# A helical minibinder against a bacterial MmcQ-like protein

Let's begin with a histidine. It sat in a loop of our target, a bacterial MmcQ-like protein, between a tryptophan and a phenylalanine, with a run of charged residues just beyond. That loop and the nearby strands formed the site for an 82-residue minibinder. Every structure and every effect on binding here came from computer prediction, and none was measured.

The target sequence: MDIEEFRDYCLSLPLTEETTPFDETTLVYKIGGRMYACADMADFGWVAVKCDPDEALRLRERYPEVGEAWHFDKRHWNGIRTDGDLPEAFIREQIRNSYLLVVHRNVTPRSLRDEILRCIEKQGLSE

The starting binder: SYERKLRRLKRIFRKFFRQFGALRDIDDLFDFLEEQGVNVEDLEMFFYYISLKVQKLGSLTLKQFESFFDEFFSSNPHIQLN

Co-folded model of the target and the binder:
Amino acid sequence: MDIEEFRDYCLSLPLTEETTPFDETTLVYKIGGRMYACADMADFGWVAVKCDPDEALRLRERYPEVGEAWHFDKRHWNGIRTDGDLPEAFIREQIRNSYLLVVHRNVTPRSLRDEILRCIEKQGLSE
Amino acid sequence: SYERKLRRLKRIFRKFFRQFGALRDIDDLFDFLEEQGVNVEDLEMFFYYISLKVQKLGSLTLKQFESFFDEFFSSNPHIQLN
Repeated sequence: MDIEEFRDYCLSLPLTEETTPFDETTLVYKIGGRMYACADMADFGWVAVKCDPDEALRLRERYPEVGEAWHFDKRHWNGIRTDGDLPEAFIREQIRNSYLLVVHRNVTPRSLRDEILRCIEKQGLSE
Repeated sequence: SYERKLRRLKRIFRKFFRQFGALRDIDDLFDFLEEQGVNVEDLEMFFYYISLKVQKLGSLTLKQFESFFDEFFSSNPHIQLN
């Protein structure tokens, strides 16, 4: 997966926001004001995505390209190599799962979360 | 209120610095906050910002950390806190 494929996929997710909040090159993707994906556009070799803590550990054990996400709470975030042997479909799945996890678990207030969920349902992006 | 939540966060961070002396590794702060029962998910952008400062400077004193805290939240006044 290259940086343009990564950006295109994140931007395809309903109501997603692309930002560069820390510096000129750190891309942050948000839903409802919450981060769900992060990458460095100047040195693209990893993406950080949120993950269920038990699943995060299982993925790191199974895939050498999946590790701790630097700068994030490693219990909740994985770093995924974009320049290794992982299929693009696998990386997209991790991004999608992060987006949905954040919507369900982190987006507040409930009225905003419900609005986003209605949008997701209309576009056919479901859990 | 938002200001009250920020003051509560500052008190928790000061407790960290009393125990550890300085912030040298962001994972120490994550572990401390988990032990305190603080939900770190509301602060993920702030912790990314702080982690970059620790990486650049090697460590942060309490004074440096509070300066970066104030800078971040004055620049991002709409970050939702629980």

The histidine was the target's H71. Each mutant was made from the best design up to that point, which I'll call the parent sequence.

## The loop and its charged rim

We looked first at E to Y at position 34, and the predicted call was enhanced binding. In the binder's second helix, the glutamate had rested against the target's R75 and formed a salt bridge with it. Tyrosine gave up the bridge but stayed against the arginine, and the binder's F30 gained contact with target H71. An aromatic face can suit arginine's flat, charged end, which may explain the gain. This mutant became the parent sequence.

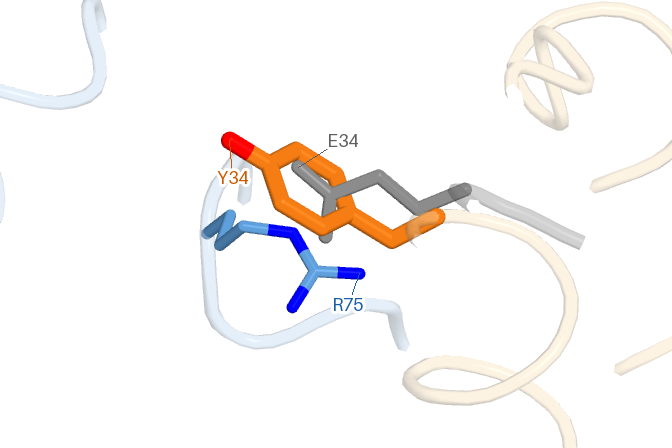
E to Y at position 34 beside target R75, with the old side chain in gray, the new one in orange and the target in blue. Dashes in these pictures mark polar contacts in a single prediction; a bond that most other predictions lack is treated as absent in the text.

The mutant with D to E at position 27, F to M at 30, D to E at 42 and Y to G at 49 showed a large loss in predicted affinity. Both longer acids lost their salt bridges, position 27 to target K74 and position 42 to target R34. Methionine kept the target's F72 and D73 but lost H71, and glycine hardly reached the target's F22, where tyrosine had rested. Glycine also tends to loosen helices, but we couldn't apportion the blame.

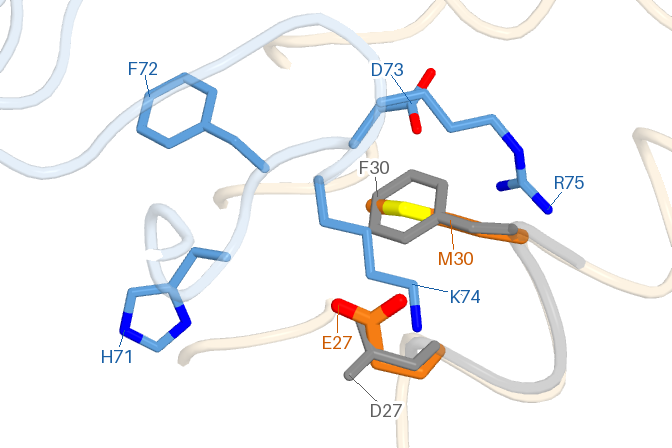
F to M at position 30 and D to E at 27, with target residues H71 through R75.

With F to D at position 47, S to H at 51, Q to K at 55 and Q to R at 80, predicted recognition of the target was far poorer. Positions 47 and 55, in the third helix, lost their faint contact with target H71. The new histidine still hydrogen-bonded to H71, and the arginine, in a binder loop, to target T108. Elsewhere, binder F30 left H71, and binder E41 lost its salt bridge to target R105. Retained hydrogen bonds evidently weren't enough, though no single cause was isolated.

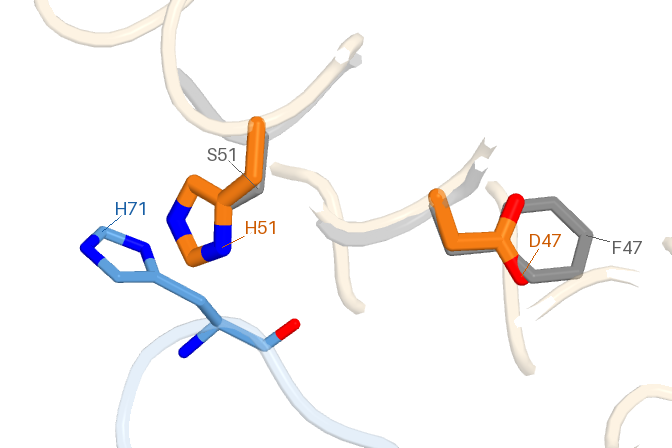
S to H at position 51 and F to D at 47, with target H71.

## The third helix and the target's strands

Predicted affinity for D to N at position 42 stayed about the same. The aspartate's salt bridge with target R34 became a hydrogen bond and close contact, while binder V40 lost target D73 and binder E44 lost its hydrogen bond to target W77. A neutral polar group apparently served about as well as a charge here. The parent sequence stayed.

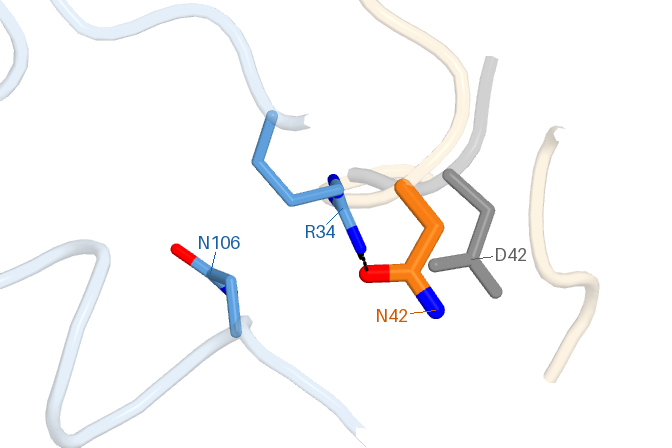
D to N at position 42, with target R34 and N106.

Next came D to L at position 27, Y to Q at 34, D to W at 42 and E to L at 44, and the predicted call was sharply reduced binding. This mutant couldn't be placed reliably on the target, so we had no new contacts to read. The three acids had formed salt bridges with the target's K74, R34 and K50, and the tyrosine had lain against R75. Offering greasy side chains to those positive charges was a plausible cause.

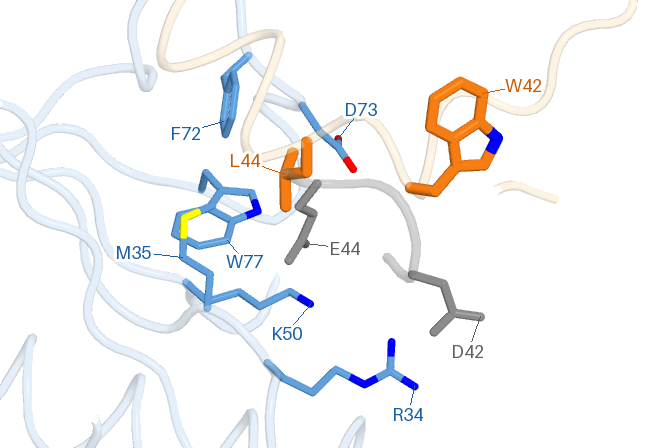
E to L at position 44 and D to W at 42, with target residues including R34, K50 and W77.

Y to S at position 48, on its own, gave a loss in predicted affinity. The tyrosine had reached from the third helix to the target's F22, T26, C38, H71 and F72. Serine kept F22 and hydrogen-bonded to the backbone of H71, but lost the rest. Although binder L52 and Q55 now met H71, the likely lesson was that this largely aromatic hollow needed a large ring to fill it.

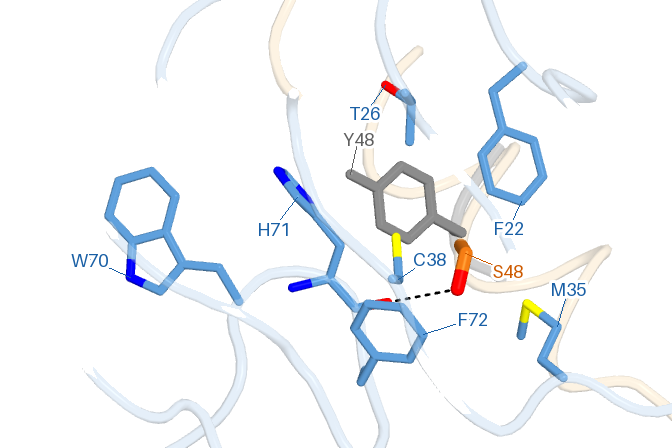
Y to S at position 48, with target residues including F22, T26, C38, H71 and F72.

In the mutant with M to E at position 45, T to D at 61, E to D at 66 and F to Y at 68, predicted recognition was essentially intact. Only position 45 lay at the interface. Methionine had touched the target's P21, F22 and M35; glutamate kept F22 and M35 and added a salt bridge to target K30. Its carbon stem could apparently cover the nonpolar surface while its tip reached the lysine. Binder E41, meanwhile, lost its bridge to target R105. These replacements weren't kept.

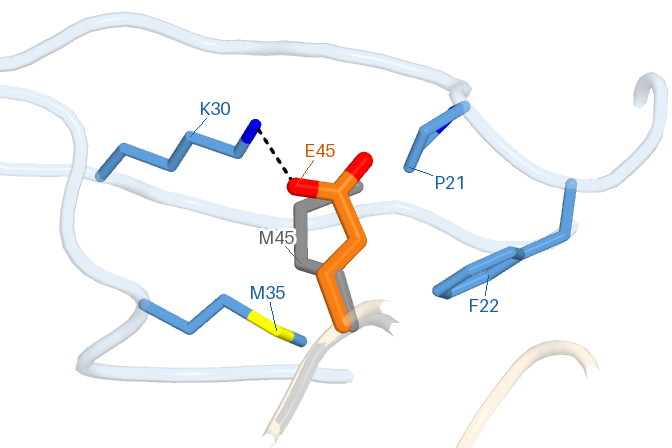
M to E at position 45, with target P21, F22, K30 and M35.

Predicted affinity for E to W at position 41 went down. The glutamate had made salt bridges to the target's K50 and R105 and a hydrogen bond to N106. Tryptophan lay against these residues and hydrogen-bonded to target H76, but it couldn't pair with the charges. I'd infer that this corner valued charge above bulk.

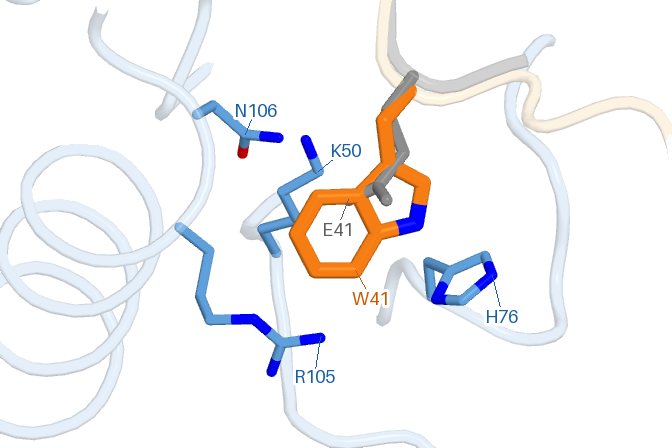
E to W at position 41, with target K50, H76, R105 and N106.

## Around H71 and away from the interface

We then looked at F to H at position 47, where the predicted call was enhanced binding. Phenylalanine had only grazed target H71. Histidine settled against the target's H71, F72 and D73 and hydrogen-bonded to the backbone of D73. Binder F30 gave up those same residues, and binder L52 gained H71. A ring that could also hydrogen-bond probably suited the loop's exposed backbone. This mutant became the parent sequence.

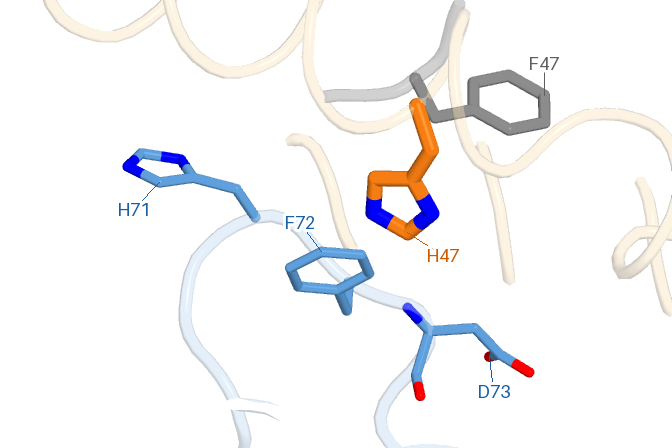
F to H at position 47, with target H71, F72 and D73.

L to K at position 52 brought no real change in predicted affinity, and we set it aside. Both side chains leaned against target H71, so lysine's long carbon stem presumably stood in for leucine.

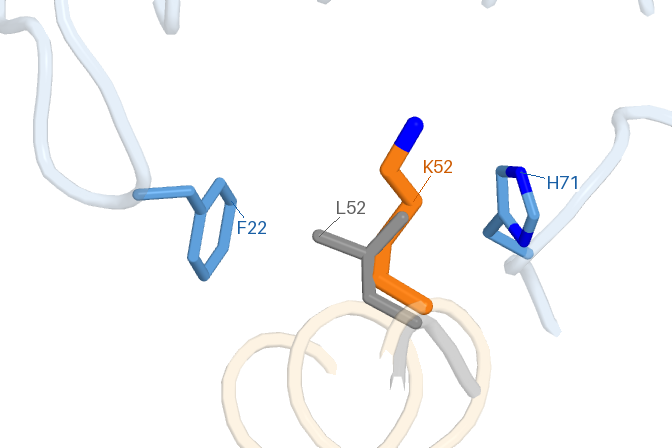
L to K at position 52, with target F22 and H71.

With F to H at position 20, predicted recognition was intact. Neither residue, in the binder's first helix, made lasting contact with the target, and the parent sequence stayed.

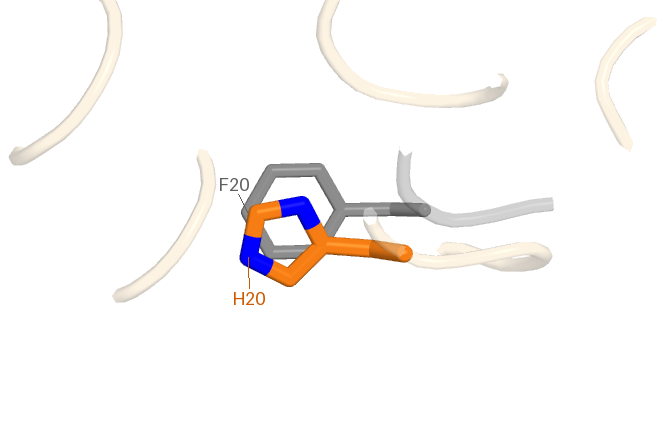
F to H at position 20, with no target residue near enough to draw.

Predicted affinity for F to L at position 30, E to P at 44, S to R at 51 and L to Q at 52 fell steeply. No dependable complex emerged. In the parent sequence, F30 only brushed target R75, but E44 engaged target K50 and W77, and S51 and L52 both met target H71. Proline could have disrupted the third helix as well as removing a salt bridge, and arginine could have crowded H71. Neither idea was tested separately.

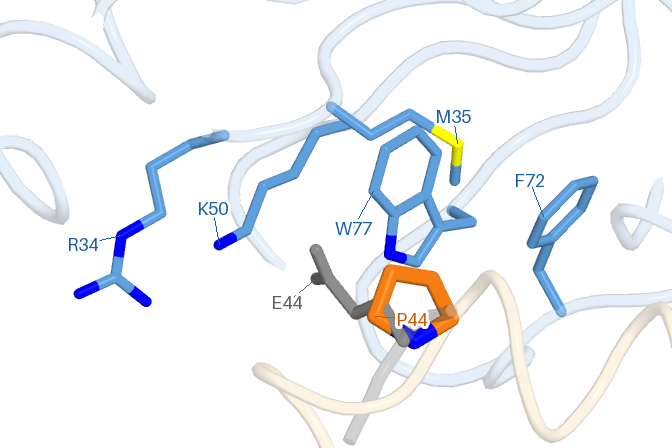
E to P at position 44, with target residues including R34, K50 and W77.

For S to K at position 75, the predicted call was no appreciable effect on binding. This position in the binder's fourth helix stayed clear of the target with either side chain, and the replacement wasn't kept.

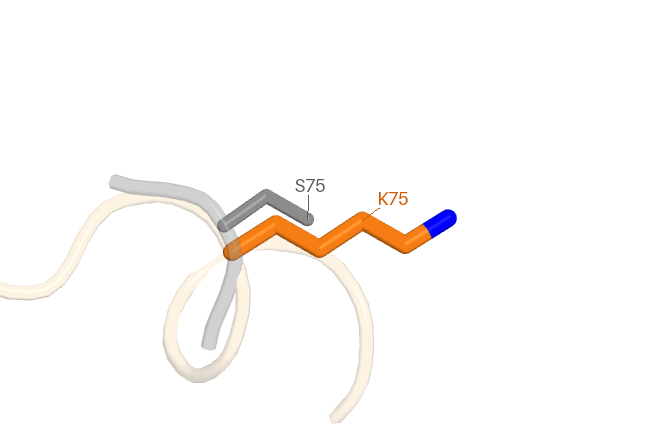
S to K at position 75, with no target residue near enough to draw.

## The lysines and arginines of the site

D to N at position 27 showed essentially no change in predicted affinity. In this parent sequence, the aspartate only skimmed target K74, and asparagine did likewise, so there was probably little charge pairing to lose. Aspartate stayed.

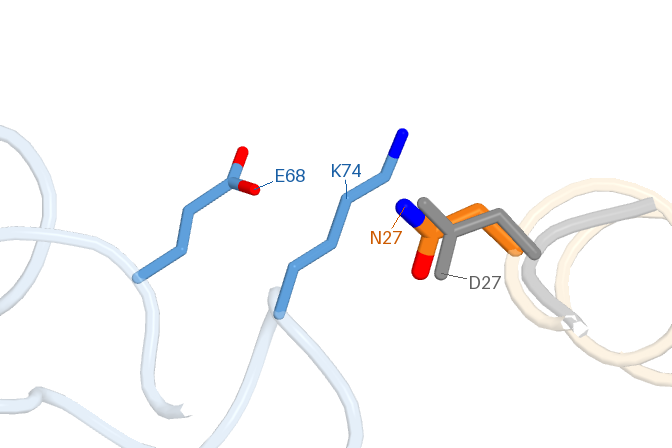
D to N at position 27, with target E68 and K74.

With Y to R at position 2, F to H at 20, M to E at 45 and F to V at 65, predicted recognition was better. Again, only position 45 touched the target. Glutamate kept target F22 and M35, lost P21, and turned methionine's simple contact with K30 into a salt bridge. Target R34 switched its salt bridge from binder D42 to E44, while binder H47 lost target H71 and binder Y48 lost target T26.

It's tempting to credit the glutamate, but it had appeared earlier in different company without a gain, and histidine at 20 had been neutral alone. The contacts didn't settle the cause. All four replacements entered the parent sequence.

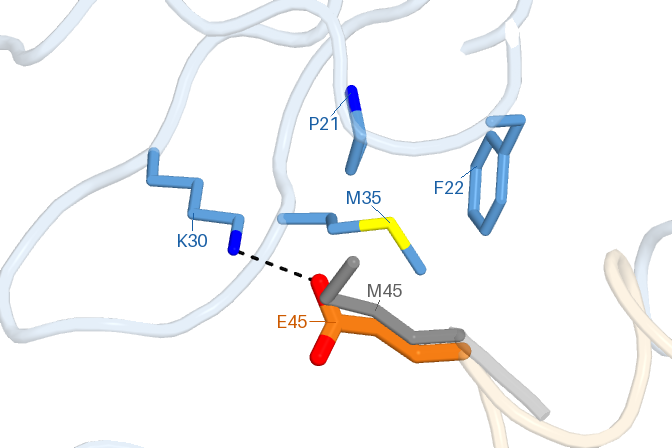
M to E at position 45, with target P21, F22, K30 and M35.

Predicted affinity for E to R at position 41, E to K at 44, E to K at 45 and L to F at 52 dropped sharply. The mutant found no convincing position on the target. The glutamates had paired with the target's K50, R34 and K30, and the leucine had touched H71. Facing positive charges with positive charges probably caused repulsion, though the phenylalanine's share remained unknown.

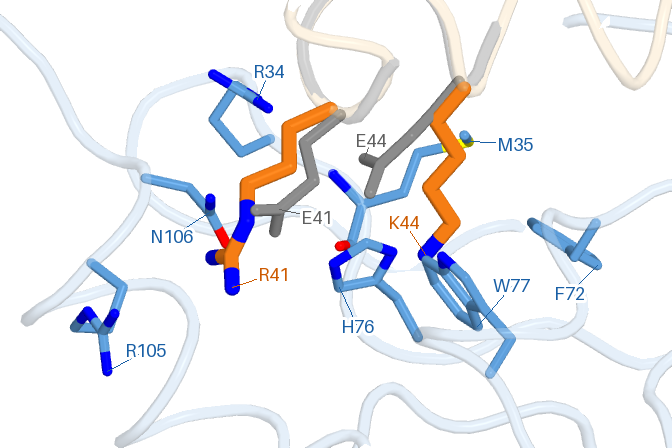
E to R at position 41 and E to K at 44, laid onto the parent sequence's pose, with target residues including R34, W77 and R105.

## The whole interface

The best design carried Y to R at position 2, F to H at 20, E to Y at 34, M to E at 45, F to H at 47 and F to V at 65. Its modelled interface was confident, and its predicted binding was far better than the starting binder's.

The final sequence: SRERKLRRLKRIFRKFFRQHGALRDIDDLFDFLYEQGVNVEDLEEFHYYISLKVQKLGSLTLKQVESFFDEFFSSNPHIQLN

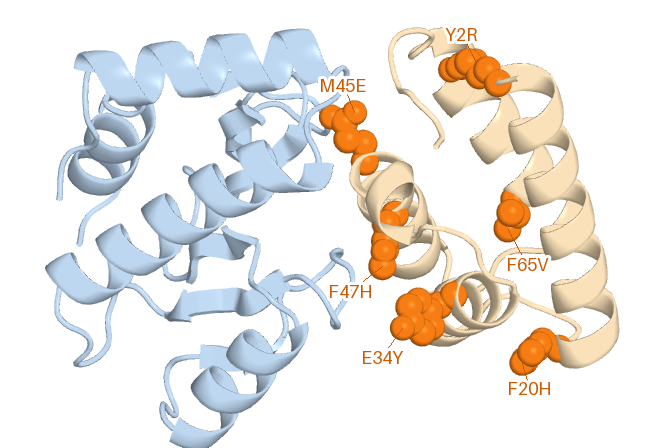
The whole final complex, with the target in pale blue, the binder in pale orange and side chains that differ from the start as orange spheres.

So what did this target want? The predictions favored a third helix with an acidic patch beside an aromatic one. Glutamates at binder positions 41, 44 and 45 met the target's K50, R34 and K30, although methionine also served at 45. Tyrosine at 48 lay among the target's F22, H71 and F72, and a polar ring, histidine, suited 47 beside F72 and D73. Serine at 51 hydrogen-bonded to target H71. On the second helix, the predictions preferred tyrosine to glutamate at 34, against target R75, with binder D31 pairing with target K74 and R75.

They tolerated asparagine at binder positions 27 and 42 and lysine at 52. They argued against shrinking Y48 to serine or trading E41 for tryptophan. With less certainty, because those replacements came in groups, they also warned against positive or greasy side chains in place of the acids, and against proline or glycine in the third helix.